User: The target is a WYL domain-containing protein from Pseudomonadota: MWSDEQKFEVVIKVTNVVAEYFQRRDLIVGQVIEKELIDGGLIISSKVSHKNEILPVVQYWLPHLRIISPENLQQELEAKMKKYLGI
The starting minibinder is: SDEERDIRELKELMEELEANPTDRSFRRVHRKLEKIRRKARKGAFSSSQKRELVRILMVLWARFPAFRAEIDAQ

Predicted structure:
Amino acid sequence: MWSDEQKFEVVIKVTNVVAEYFQRRDLIVGQVIEKELIDGGLIISSKVSHKNEILPVVQYWLPHLRIISPENLQQELEAKMKKYLGI
Amino acid sequence: SDEERDIRELKELMEELEANPTDRSFRRVHRKLEKIRRKARKGAFSSSQKRELVRILMVLWARFPAFRAEIDAQ
């Protein structure tokens, strides 16, 4: 199946600490820099077919990347930490 | 508050662990984290403090295999 029509967009905030790495090259699939923030961070996007195309990269760069949308993907990353704390 | 001090001390111990990763520095972070976990289960910490603790745990999970294994085992 060759359908790009089944992709969804992931929007990610990148802190200023690591922003230059993402500016120098594409570190996520189909990376688009949507906005440069005043504090030196970035808003970037990627279109993916499955969460597994994006979650490993976000996890590698934690805590400097945060998934803005879809919110459930960010909640998934946070859930194991909350479970460990008992909250 | 005591909770603010707990979080500050955890951050300081994490900085020491990053700078000098020894069994001692690891155990100091682990011990402090266990105290924080016990307090959190009893309802301590504000919502903003809980968010900060989650952020700190993400760092421990990402950078230290022993903490990753412990957190994933829950």
Where do they meet?

Expert: Binder helices 2 to 4 cover target Q59, L62, P63 and much of L77 to I87. All structures and effects here are computed predictions, with no binding measurements behind them. Each mutant edits the parent, the best binder so far.

User: R37 touches target Y84 and L85, V54 meets E78 and M81, and R63 grazes P63. Is R37Q+V54A+R63G a stronger binder than the parent?

Expert: No, it is predicted weaker. Q37 keeps a backbone hydrogen bond but stops packing against target Y84, and A54 trades M81 for K82, probably thinning hydrophobic cover.

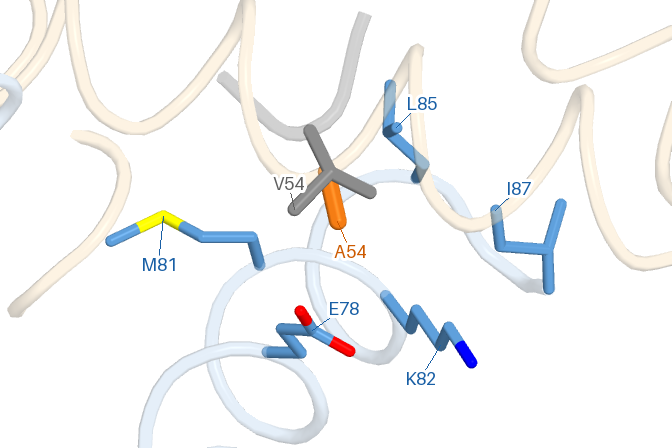
V54A, old side chain gray and new orange, with target E78, M81 and K82 in blue. Here and below, any dashes link polar atoms that lie close in one sampled model; some don't hold up in repeat predictions, and the text doesn't count them.

User: R41 hydrogen-bonds to target Y84's backbone, A62 touches L62, and I71 meets K80, M81 and Y84. Which way does R41V+A62D+I71L shift affinity?

Expert: Sharply downward, in the prediction. No reliable pose emerges, though a charge beside target L62 may be costly.

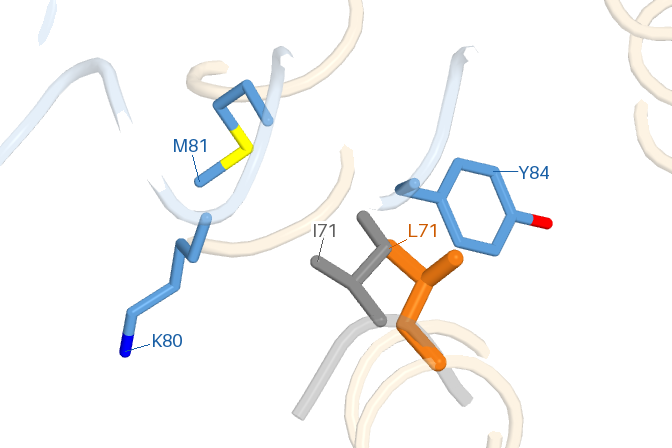
I71L laid onto the earlier pose, with target K80, M81 and Y84.

User: L57 and W61 share target M81, while binder Q74 contacts K83 and Y84. How does L57M+W61L+Q74Y alter the interaction?

Expert: The modelled interaction is greatly diminished. Without a trustworthy placement, the cause stays unclear.

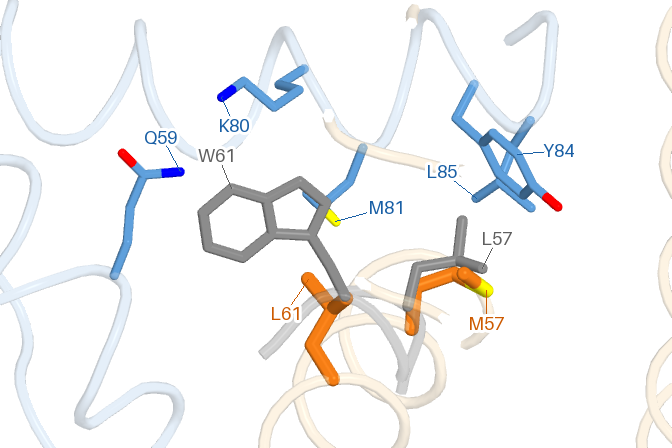
L57M+W61L with target Q59, M81 and Y84.

User: M58 spans target L62, L77, E78 and M81, A62 touches L62, and binder Q74 contacts K83. Is M58I+A62F+Q74A stronger?

Expert: No, predicted weaker. F62 reaches target L55 and Q59, but I58 loses L62 and E78, suggesting that a branched side chain fits less well.

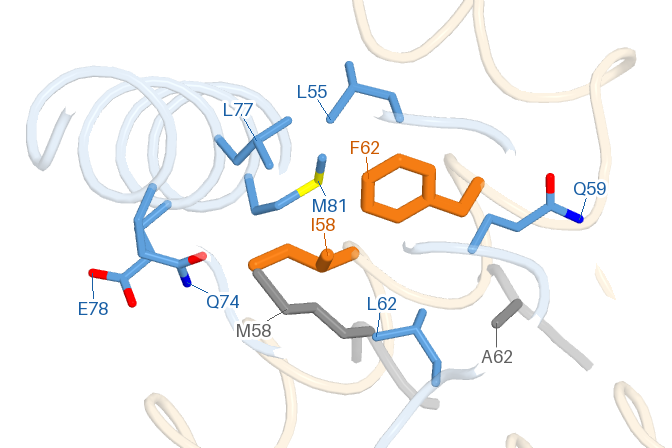
M58I+A62F with target Q59, L62, L77 and M81.

User: M14 has no stable contact, K50 touches target I87, and V59 touches P63. Where does M14Q+K50Q+V59L move affinity?

Expert: Predicted affinity rises greatly, making this the parent. Q50 and L59 keep those partners, while R55 joins target P63 and R63 bonds to L62's backbone. Leucine may cover the proline better, though no edit is isolated.

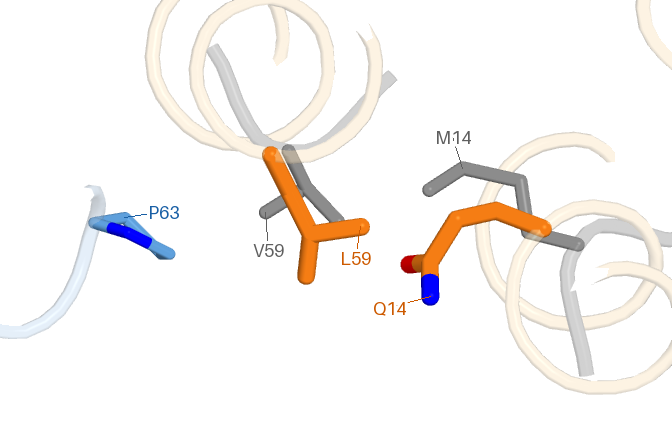
V59L+M14Q with target P63.

User: R55 rests against target P63, E70 hydrogen-bonds to Y84, and I71 meets M81 and Y84. What does R55A+E70R+I71L do to the interaction?

Expert: It is predicted to weaken greatly. A55 and R70 disengage and L71 loses target M81, probably loosening both ends of the site.

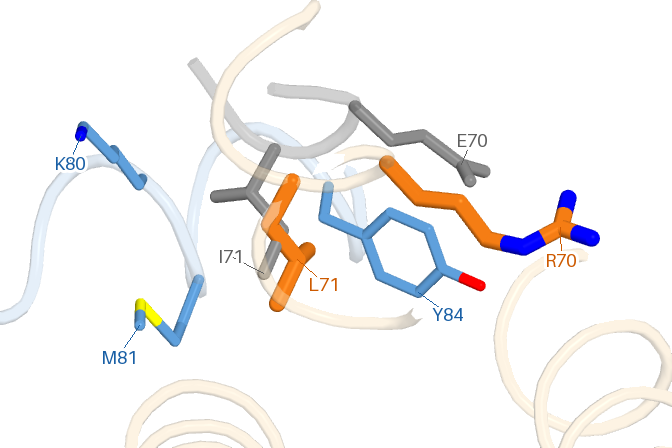
I71L+E70R with target K80, M81 and Y84.

User: E15 lacks a partner, A40 skims target L85 and I87, and binder W61 contacts Q59, L62 and M81. Is E15Q+A40G+W61Y stronger?

Expert: Yes, predicted stronger, and it becomes the parent. Y61 hydrogen-bonds to target K80, and R41's backbone pairs with G86's. Tyrosine's polar ring may help, as may glycine's flexibility.

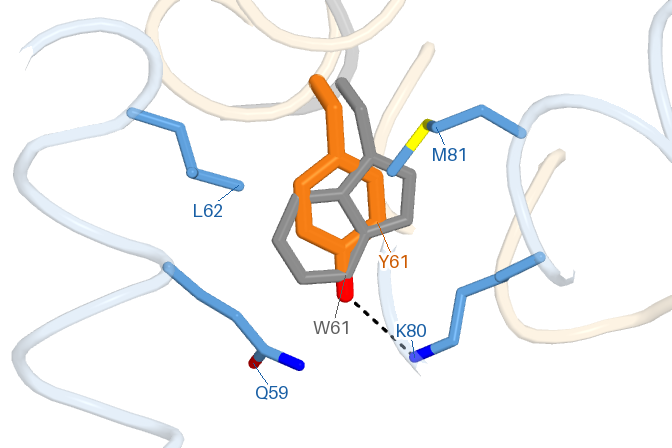
W61Y with target Q59, L62, K80 and M81.

User: R41 bonds to target G86, A62 touches L62, and binder Q74 bonds to the K80 and Y84 backbones. Which way does R41H+A62F+Q74F shift affinity?

Expert: Computed affinity drops steeply. F62 reaches target L55 and P56, but R55 and L59 leave P63, as though the added bulk displaces the helix.

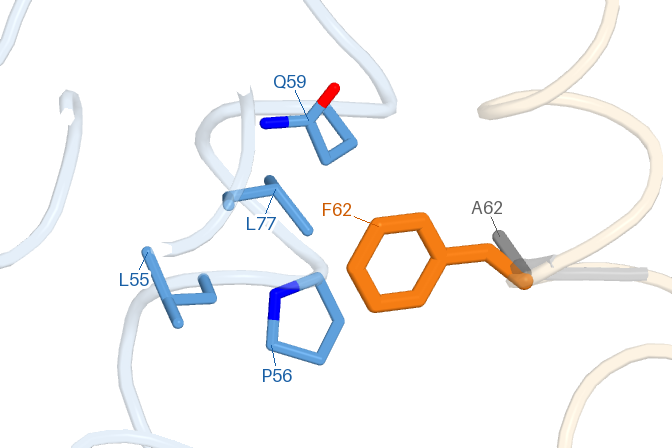
A62F, the old binder laid onto the new pose, with target L55, P56, Q59 and L77.

User: L53 brushes target L85, R55 touches P63, and M58 spans L62, P63, L77, E78 and M81. How does L53M+R55K+M58D alter the interaction?

Expert: It is greatly diminished in the model. M53 reaches target I87, but K55 disengages and D58 keeps only P63. A short, charged residue probably suits this hydrophobic patch poorly.

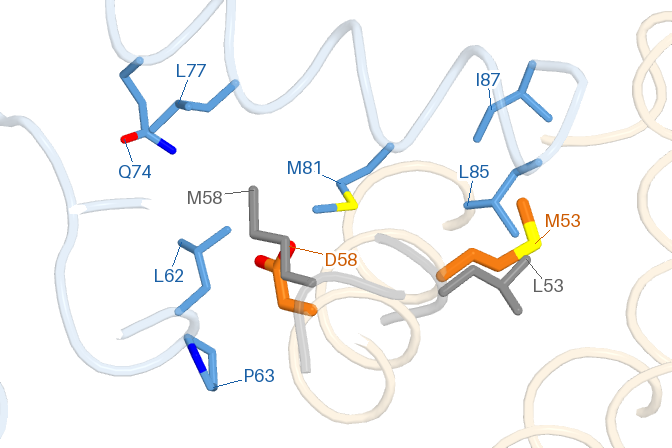
M58D+L53M with target L62, P63, M81 and I87.

User: G40 skims target L85, V54 contacts E78, M81 and K82, and R55 touches P63. Is G40S+V54W+R55T stronger?

Expert: No, predicted much weaker. S40 bonds to target L85's backbone, but W54 loses E78 and R41's bond to G86 disappears. Tryptophan may be too bulky here.

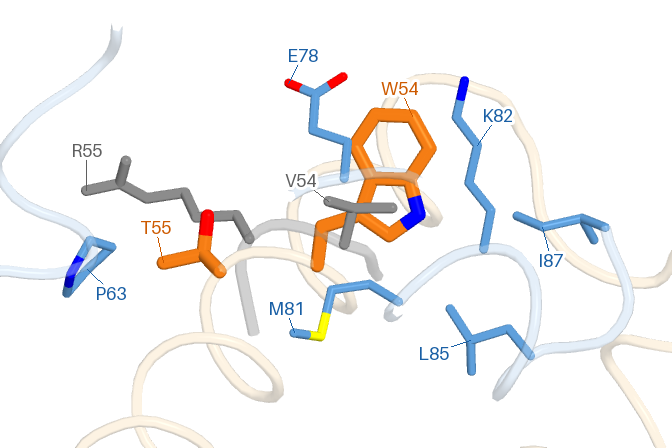
V54W+R55T with target P63, E78, M81 and K82.

User: Y61 contacts target Q59, K80 and M81, while R63 grazes H64 and F67 grazes Y84. Where does Y61K+R63T+F67V move affinity?

Expert: It is expected to drop. T63 and V67 lack partners, and K61 bonds to the backbone of target Q59, Y60 and L62, apparently a poor exchange for aromatic packing.

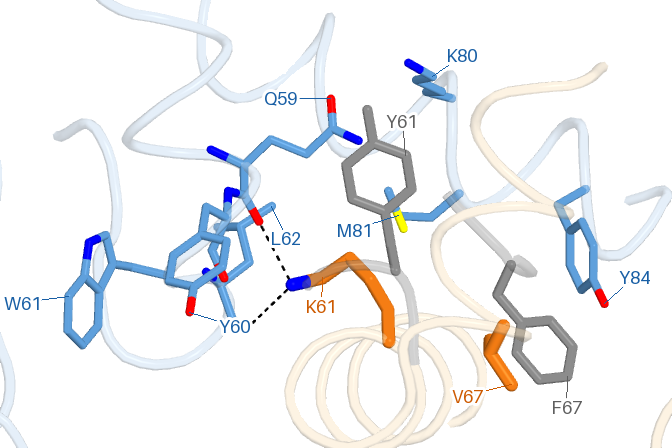
Y61K+F67V with target Q59, L62, M81 and Y84.

User: A62 touches target L62, E70 bonds to Y84, and D72 forms a salt bridge with K80. How does A62T+E70Q+D72N affect the interaction?

Expert: The predicted interaction weakens greatly. T62 adds a bond to target L62's backbone, but both amides nearly lose their partners, suggesting that the acidic groups matter.

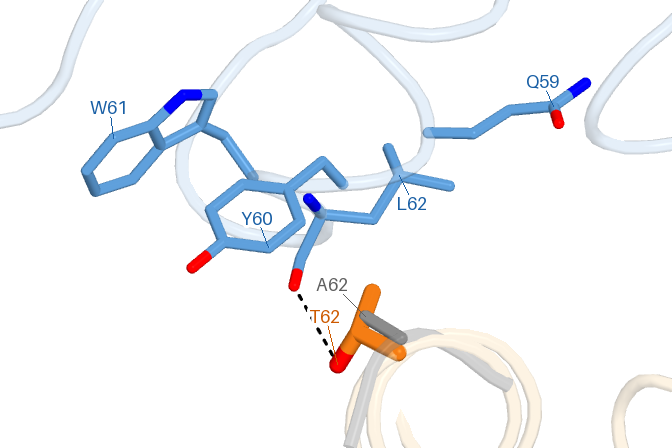
A62T with target Q59, Y60 and L62.

User: R37 contacts target Y84 and L85, R55 touches P63, and M58 covers the patch around L77. Is R37H+R55Y+M58L stronger?

Expert: No, modelled as far weaker. Y55 keeps target P63, but H37 loses L85 and L58 retains only M81, perhaps for lack of reach.

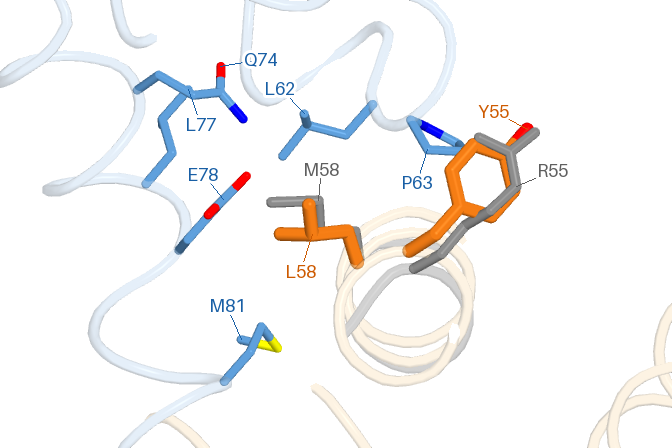
M58L+R55Y with target L62, P63, L77 and M81.

User: R37 lies against target Y84 and L85, R41 bonds to G86, and A62 touches L62. Which way does R37K+R41Y+A62M shift affinity?

Expert: Far downward, by prediction. M62 keeps target L62, but K37 loses L85, Y41 disengages and binder E70 leaves Y84, plausibly loosening the hold on the target's end.

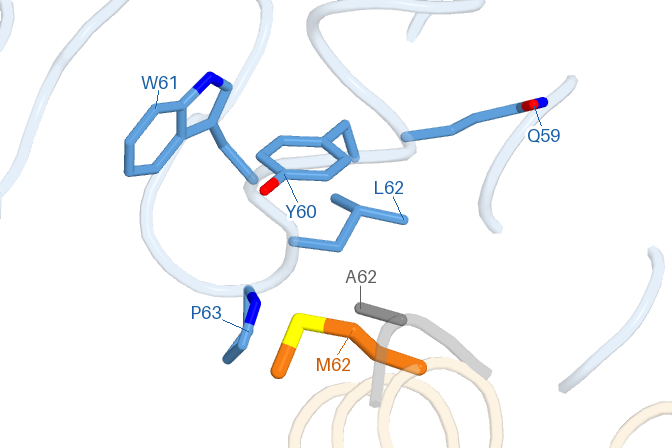
A62M with target Q59, L62 and P63.

User: R55 touches target P63, while binder Y61 and Q74 both bond to K80. How does R55Y+Y61W+Q74S alter the interaction?

Expert: The computed interaction is much diminished. Y55 keeps target P63 and the tryptophan meets Q59, L62 and M81, but both hydrogen bonds to K80 vanish, which may contribute.

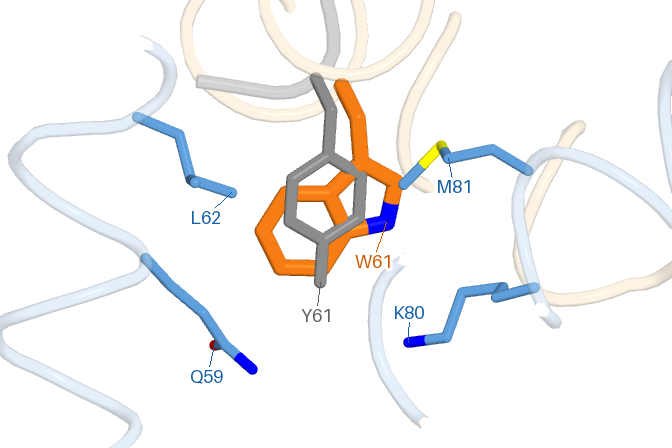
Y61W with target Q59, L62, K80 and M81.

User: E34 and E52 lack stable contacts, and M58 spans target L62, P63, L77, E78 and M81. Is E34I+E52D+M58F stronger?

Expert: Yes, predicted stronger, so it becomes the parent. F58 keeps those partners, perhaps filling the patch more snugly. I34 grazes target Y84, H30 bonds to it, and R63 bonds to Y60's backbone. No edit can take sole credit.

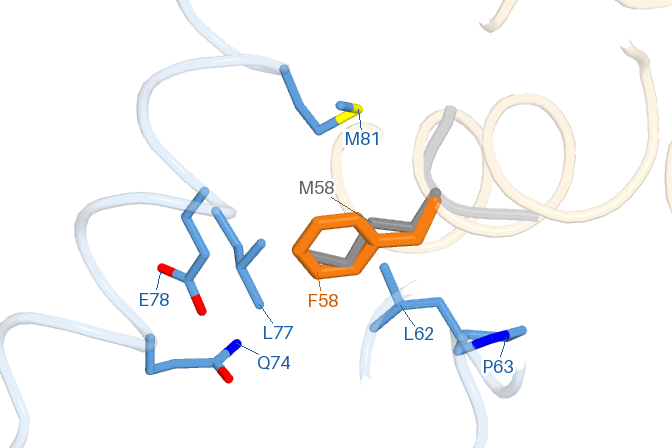
M58F with target L62, P63, L77 and M81.

User: R37 bonds to target Y84's backbone, R41 skims G86, and L53 contacts L85 and I87. Where does R37E+R41Q+L53M move affinity?

Expert: Predicted affinity falls sharply. E37 keeps only target L85, M53 loses I87, and Q41 has no partner. Glutamate cannot donate arginine's hydrogen bond, a likely cost.

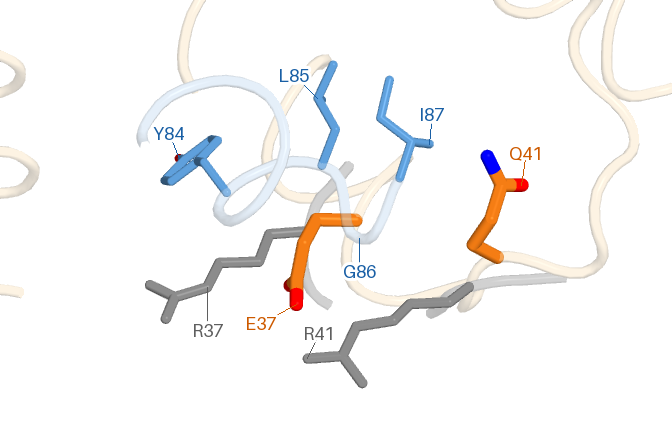
R37E+R41Q with target Y84, L85, G86 and I87.

User: Which design is best overall?

Expert: The one carrying M14Q+K50Q+V59L, E15Q+A40G+W61Y and E34I+E52D+M58F, predicted to bind far better than the start, with a confidently modelled interface: SDEERDIRELKELQQELEANPTDRSFRRVHRKLIKIRRKGRKGAFSSSQQRDLVRILFLLYARFPAFRAEIDAQ

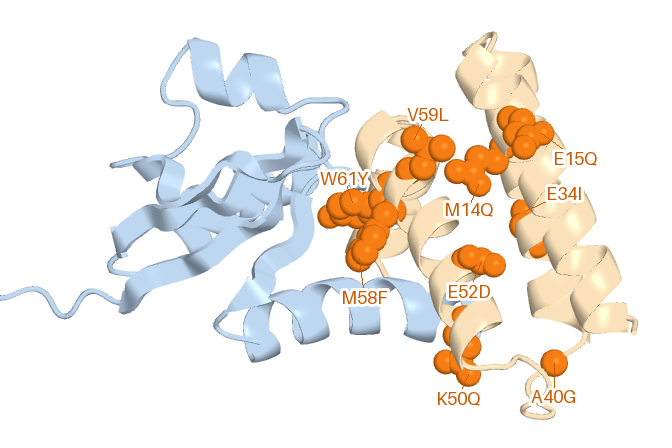
The final complex, target pale blue and binder pale orange, with changed side chains as orange spheres.

User: What does this target want from a binder?

Expert: The predictions favor a hydrophobic center on helix 3: F58 across target L62, L77 and M81, L57 against M81, Y84 and L85, and an aromatic residue, preferably tyrosine, at binder position 61. Beside these, they favor compact V54 and A62, with R55 and L59 covering target P63. Polar anchors complete the site, with R37 bonding to target Y84's backbone, E70 to Y84, and D72 pairing with K80.

They disfavor branched or charged residues at binder position 58, enlarging A62, removing the ring at 61, and replacing R37, R55 or the acidic anchors. Since the edits come in groups, each preference is an inference.